Scientist: The target is a secreted and surface protein from Lysobacter: MAPAGAMADSAARALPETAPKNLLEVAAAQGSFSIFCDSVERAGLTELLNGNGPFTAFIPIDAAFGKLPEGMLETLFRPENKSQLADVLYGHLVPKRKTVVEFERWDALKTVNGRNVAIQSVNKQVSFGTGKVMLPNIYSSNAVIHGIDRVNLPTN

The starting nanobody, numbered sequentially, is: EVQLVESGGGVVQPGGSLRLSCAASGFTIKNANMYWYRQAAGIERELIASIYFDGTTKYVDSVKGRFTISRDNSENTMYLQMNSLRAEDTGLYYCAAVDLARIDDDNDFYWGQGTLVTVSS

The predicted pose of the binder on its target:
Amino acid sequence: MAPAGAMADSAARALPETAPKNLLEVAAAQGSFSIFCDSVERAGLTELLNGNGPFTAFIPIDAAFGKLPEGMLETLFRPENKSQLADVLYGHLVPKRKTVVEFERWDALKTVNGRNVAIQSVNKQVSFGTGKVMLPNIYSSNAVIHGIDRVNLPTN
Amino acid sequence: EVQLVESGGGVVQPGGSLRLSCAASGFTIKNANMYWYRQAAGIERELIASIYFDGTTKYVDSVKGRFTISRDNSENTMYLQMNSLRAEDTGLYYCAAVDLARIDDDNDFYWGQGTLVTVSS
């Protein structure tokens, strides 16, 4: 107790700038991104997403994975399909931080798998591809996170 | 200064082959996802092949089985081997890259100037 209190006092003078948690730490703490976090580990992308970024991450909530065709998540999680899972995850990452307000000026965003994903705003609801943004503007040290309600699958 | 320079384009008969190169400078490609795009006249640039930093490759259906993307990190160069070329493969071929270790405020994607491929009988 006393050592932790003493360290908190010393760190408190630096603590106004306590480094915010990175994208993966923030996603894990949200409670609704557990399948995404597992996906990142299975795809071997943990070190990349712990890096400097910055990114915009359109993270499907756990319920979004439940909307995939029967058996598809299980198939993507097989070790032999690691590269296919990575391609899916790259389709949810955009370079640079972008808040939801910025999406009104864009028809599409190019993801790190090289494909464009459409941005639509209908009745004040923003969609990224097939997924509606349900949890916008979650900030982290290396990314802005937007929780979406569907998994976007790469075409071809 | 970051630069991508394509080479290897030219005129070839249907059924022929070409090998494109994309030489990178100003960054190392080992942490980059890299891409080939194709632009036919009057059409938007289309992604045709990708190679991720871990060596994973992806292709669109129209080139799958005919084109092979590869990279040589020691030469800092990406390649596209194009076999069984068809008239519809005619276009300007661009390489592109995202350096996942260092995203740049000025550029999110780096682009080459393009190399022209003409497939004609």

Colleague: All structures and binding changes here are computed predictions, unconfirmed by measurement.

Scientist: The first design edits the binder's Ile103 to Tyr and Asn107 to Asp, in CDR3. Ile103 rests on target Gly53, Pro54 and Pro95, while Asn107 grazes Lys96. Is this a weaker or stronger partner?

Colleague: Much weaker, by prediction. Tyr103 loses Pro95, so its ring may fit poorly. The starting nanobody remains the template for further edits.

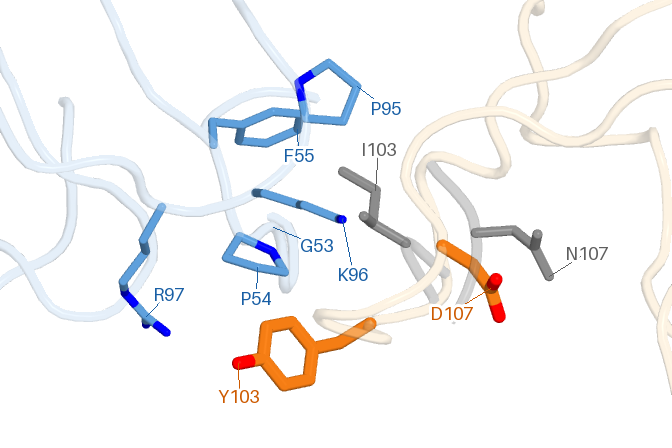
Ile103 to Tyr and Asn107 to Asp near target Pro54, Pro95 and Lys96, with old side chains gray, new ones orange and the target blue. In every panel, a dashed line is a polar contact in that particular model; the discussion ignores those that don't recur across predictions.

Scientist: In CDR2, Thr56 meets target Ser83 and Lys58 meets target Asp87. Do Thr56 to Ser and Lys58 to Asn improve or worsen binding?

Colleague: They improve predicted binding, and both enter the template. Ser56 keeps its contact, while Asn58 hydrogen-bonds to Asp87, which may help. Binder Phe53 also reaches target Tyr90, and binder Asp61 gains a backbone hydrogen bond with target Asn156.

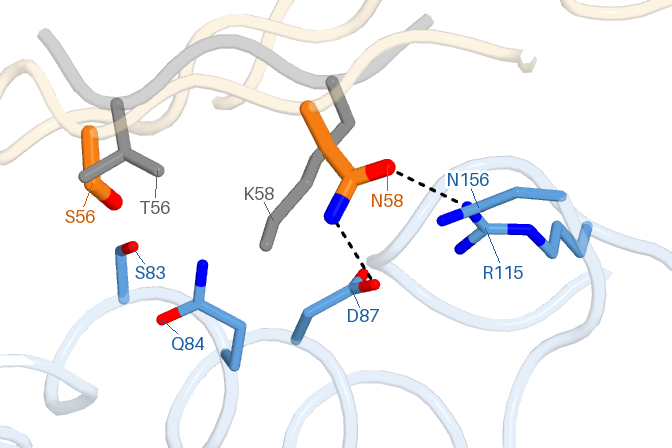
Thr56 to Ser and Lys58 to Asn near target Ser83 and Asp87.

Scientist: Binder Asn33 hydrogen-bonds to the target's Val112 backbone, and Tyr52 to its Asp87. Leu100 touches its Leu48 and Val112, and Phe109 its Pro95 and Lys110. Do Asn33 to His, Tyr52 to Phe, Leu100 to Arg and Phe109 to Ser enhance binding?

Colleague: No, predicted binding drops sharply, with no reliable pose. Losing a bonding hydroxyl and hydrophobic side chains could contribute.

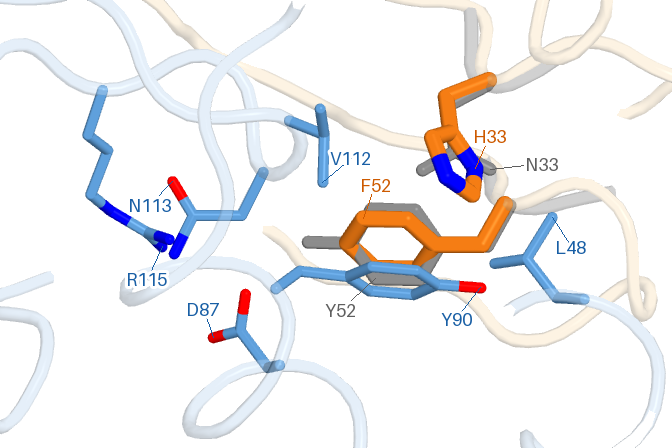
Tyr52 to Phe and Asn33 to His, overlaid on the template's pose near target Asp87 and Val112.

Scientist: Binder Tyr52 and Asn58 both bond to target Asp87. Do Tyr52 to Thr and Asn58 to Asp make a weaker or stronger partner?

Colleague: Far weaker, the prediction suggests. The placement is uncertain, but threonine may fall short of Asp87, and aspartate may repel it.

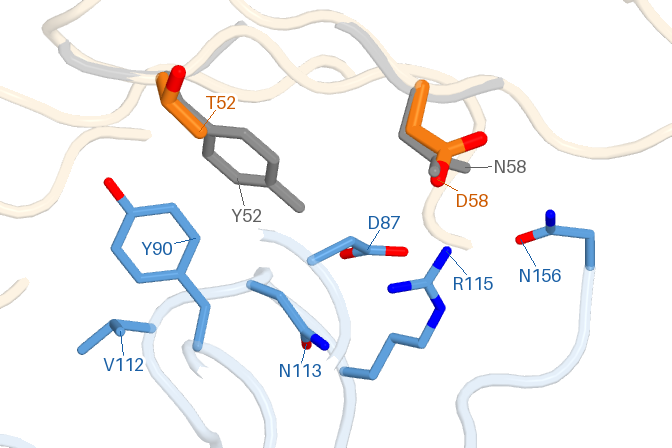
Tyr52 to Thr and Asn58 to Asp, overlaid on the template's pose near target Asp87 and Tyr90.

Scientist: Does pairing Asn58 to Asp with Ile103 to Tyr, at the contacts with target Asp87 and the prolines, improve or worsen binding?

Colleague: It greatly worsens modelled binding, leaving no dependable pose. Both edits appeared in earlier losses, though neither alone.

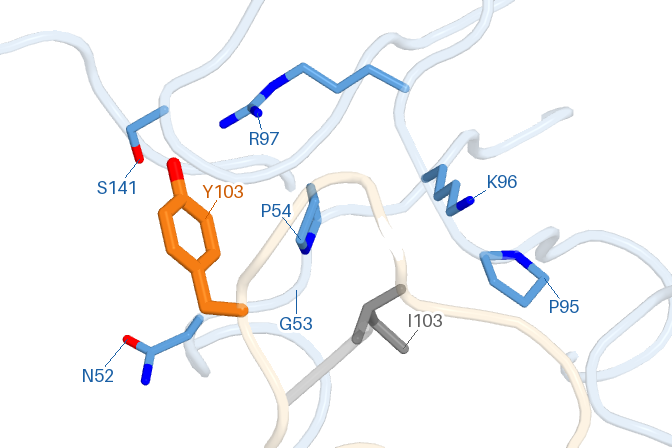
Ile103 to Tyr, overlaid on the template's pose near target Pro54 and Pro95.

Scientist: Binder Asn33, in CDR1, bonds to target Val112, and Ser56 touches target Ser83. Do Asn33 to Pro and Ser56 to Thr enhance binding?

Colleague: No, expected binding falls steeply. Both still touch their partners, but proline cannot donate the hydrogen bond. Binder Asp105 also loses its backbone bond to target Lys96, suggesting a wider disturbance.

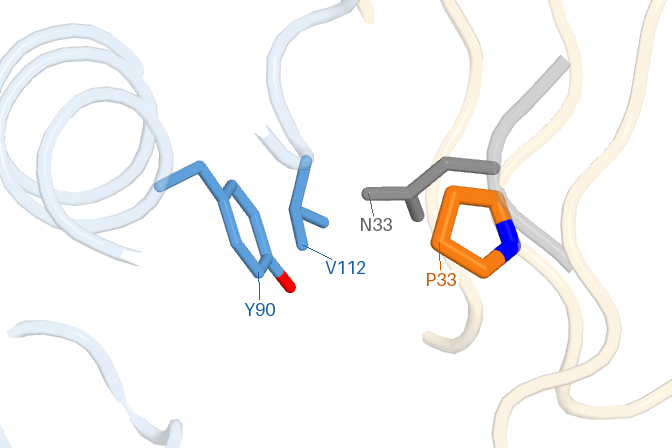
Asn33 to Pro near target Tyr90 and Val112.

Scientist: Binder Ile103 and Phe109 share target Pro95. Do Ile103 to Leu and Phe109 to Arg give a weaker or stronger partner?

Colleague: Much weaker, as computed, with no settled placement. Arginine may be unwelcome beside the target's positive Lys110.

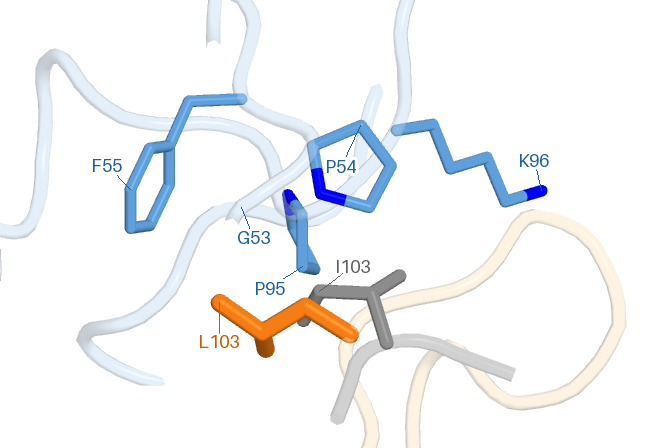
Ile103 to Leu near target Pro54 and Pro95.

Scientist: Besides bonding to Asp87, binder Tyr52 lies against target Tyr90 and Asn113, while Asn107 skims target Lys96. Do Tyr52 to Val and Asn107 to Thr improve or worsen binding?

Colleague: They worsen it greatly in the prediction. The pose is unresolved, but valine probably cannot replace tyrosine's ring and hydroxyl.

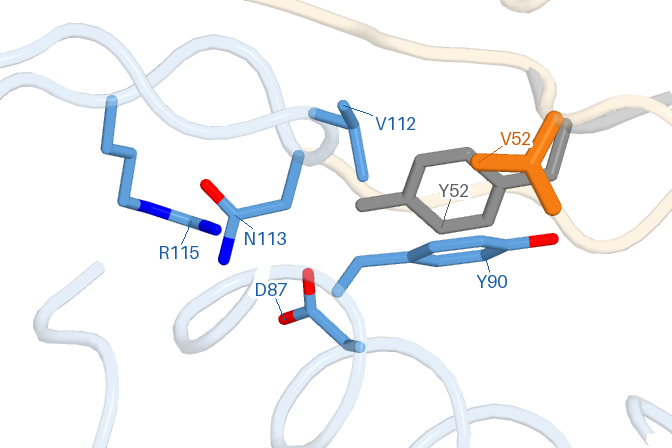
Tyr52 to Val, overlaid on the template's pose near target Asp87, Tyr90 and Asn113.

Scientist: Binder Asn33 bonds to target Val112, and Asp105 to Lys96. Phe53 touches target Leu45, Leu48 and Tyr90, while Arg102 has no lasting partner. Do Asn33 to Leu, Phe53 to Leu, Arg102 to Tyr and Asp105 to Glu enhance binding?

Colleague: No, they reduce predicted binding. Leu33 meets target Tyr90 and Val112, and Glu105 forms a salt bridge with target Arg97, but Leu53 only brushes Leu48 and Tyr102 stays free. Packing lost at binder Tyr52, Ser56 and Leu100 may help outweigh the gains.

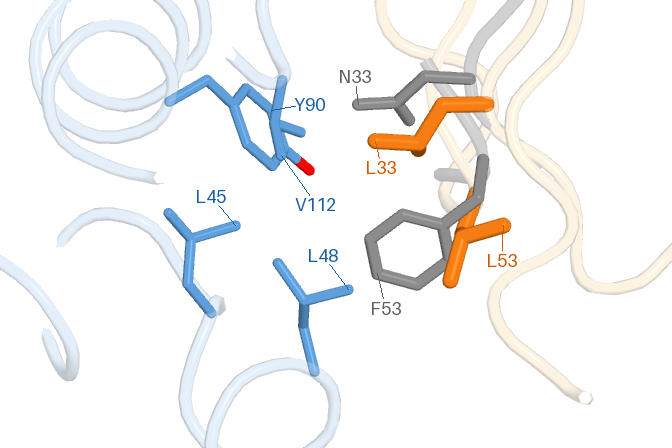
Asn33 to Leu and Phe53 to Leu near target Leu48, Tyr90 and Val112.

Scientist: With binder Asn33 bonded to target Val112 and Ala101 grazing target Asn52, do Asn33 to Tyr and Ala101 to Gln make a weaker or stronger partner?

Colleague: Far weaker, by prediction. No trustworthy pose emerges, so contacts cannot explain why.

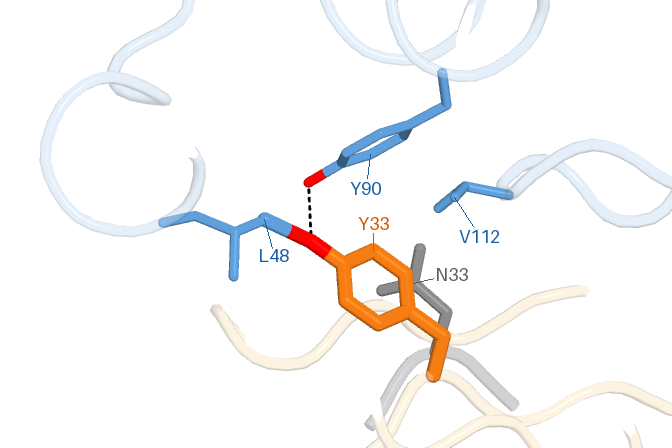
Asn33 to Tyr near target Leu48, Tyr90 and Val112.

Scientist: Binder Leu100 touches target Leu48 and Val112, and Asp105 has its backbone bond to target Lys96. Do Leu100 to Met and Asp105 to Glu improve or worsen binding?

Colleague: They improve computed binding, and both join the template. Those contacts persist, and Met100 adds target Phe55 and Tyr90, perhaps because its flexible chain follows this hydrophobic patch. Binder Asn58 gains a bond to target Asn156, though Phe53 leaves Tyr90.

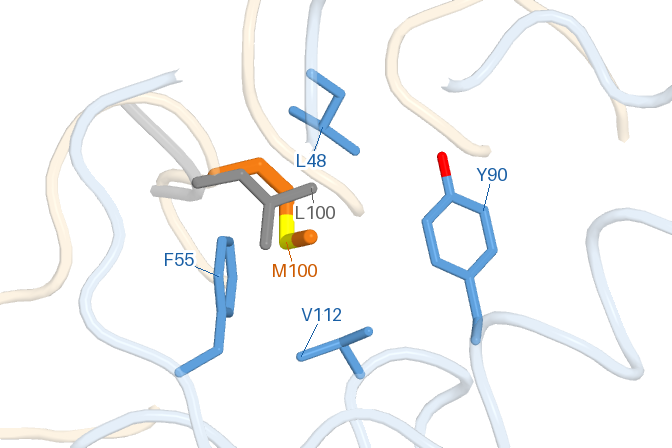
Leu100 to Met near target Leu48, Phe55, Tyr90 and Val112.

Scientist: Binder Phe53 rests on target Leu48, and Ser56 on Ser83. Do Phe53 to Ser and Ser56 to Asn enhance binding?

Colleague: No, modelled binding is much reduced. Without a credible pose, the cause remains unclear.

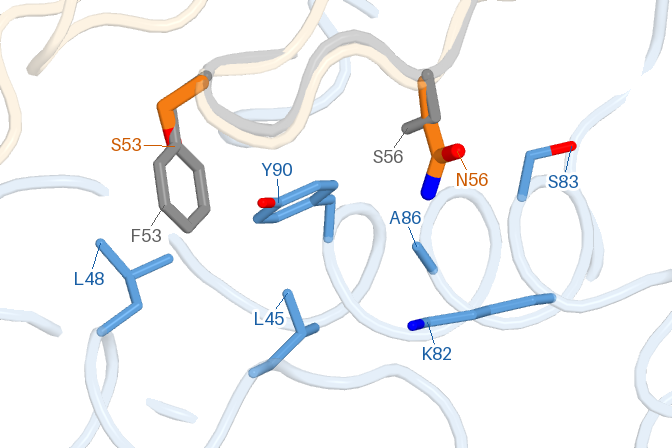
Phe53 to Ser and Ser56 to Asn, overlaid on the template's pose near target Leu48 and Ser83.

Scientist: Binder Asn33 bonds to target Val112, Phe53 touches Leu48, Val98 skims Pro95 and Val112, and Met100 covers the hydrophobic patch. Do Asn33 to Phe, Phe53 to Pro, Val98 to Leu and Met100 to Leu give a weaker or stronger partner?

Colleague: Stronger, the prediction suggests, and this becomes the template. Phe33 covers target Leu48, Tyr90 and Val112, Leu98 settles against Pro95 and Val112, and Leu100 keeps Leu48 and Phe55. Pro53 has no stable contact. Hydrophobic packing may repay the lost hydrogen bond, though no single edit can take credit.

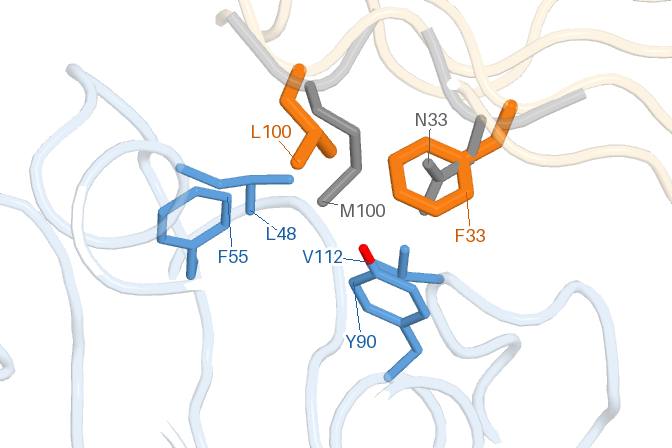
Met100 to Leu and Asn33 to Phe near target Leu48, Phe55, Tyr90 and Val112.

Scientist: Binder Phe33 sits on that patch, and Phe109 on target Pro95 and Lys110. Do Phe33 to Tyr and Phe109 to Leu enhance binding?

Colleague: No, expected binding falls sharply. Tyr33 and Leu100 lose target Leu48, and Leu109 loses Pro95. The hydroxyl may suit the patch poorly, and leucine may lack the ring's reach.

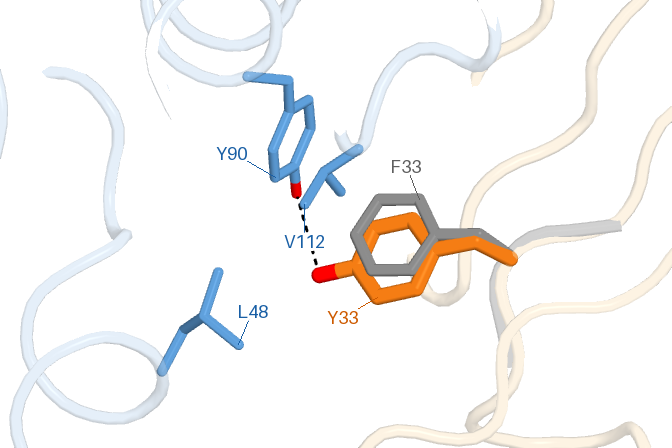
Phe33 to Tyr near target Leu48, Tyr90 and Val112.

Scientist: Binder Tyr35 bonds to the target's Val112 backbone, Ile103 and Phe109 flank its Pro95, and Asp104 grazes its Lys96. Do Tyr35 to Asn, Ile103 to Thr, Asp104 to Glu and Phe109 to Asp improve or worsen binding?

Colleague: They greatly worsen predicted binding. Asn35 loses the bond, Thr103 disengages, and Glu104 merely brushes target Pro54. Asp109 forms a salt bridge with target Lys110, apparently too little compensation.

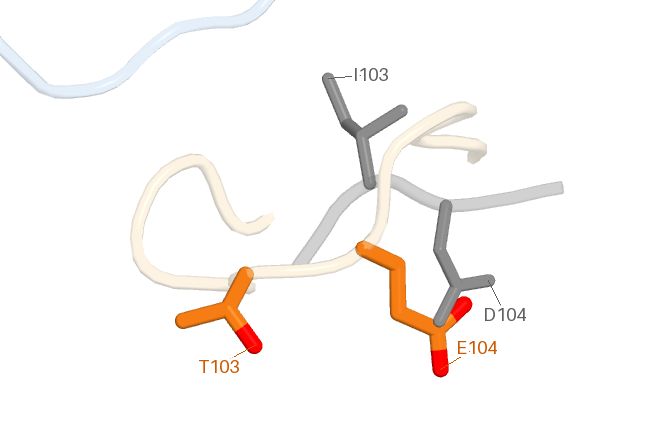
Ile103 to Thr and Asp104 to Glu, with the template overlaid on the new pose.

Scientist: Which design is best overall?

Colleague: The one carrying Asn33 to Phe, Phe53 to Pro, Thr56 to Ser, Lys58 to Asn, Val98 to Leu and Asp105 to Glu. It has a confidently modelled interface and is predicted to bind far better than the start: EVQLVESGGGVVQPGGSLRLSCAASGFTIKNAFMYWYRQAAGIERELIASIYPDGSTNYVDSVKGRFTISRDNSENTMYLQMNSLRAEDTGLYYCAALDLARIDEDNDFYWGQGTLVTVSS

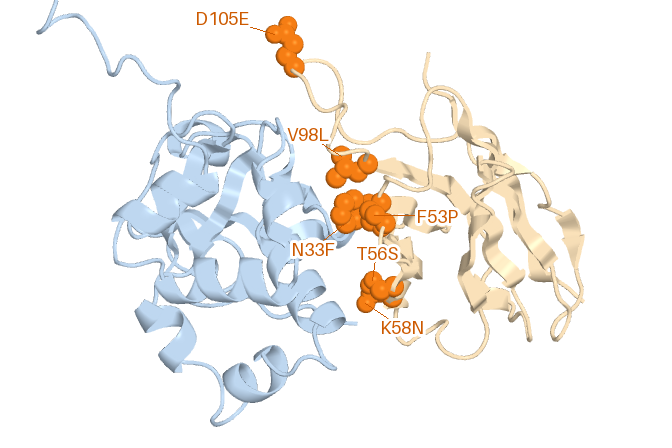
The whole complex, with the target pale blue, the binder pale orange and changed side chains as orange spheres.

Scientist: What does this target want from a binder?

Colleague: The predictions favor hydrophobic cover for target Leu48, Phe55, Tyr90 and Val112, from binder Phe33, Leu98 and Leu or Met at 100, with Ile103 and Phe109 around target Pro95. They also favor keeping the binder's hydrogen bonds: Tyr52 to target Asp87, Tyr35 and Tyr37 to the backbone of target Val112 and Gly114, and the backbone at 105 to target Lys96.

Although the edits came in groups, the predictions argue against shrinking binder Tyr35 or Tyr52, replacing Ile103 or Phe109, placing Tyr at 33 or Asp at 58, and trading packing for a salt bridge.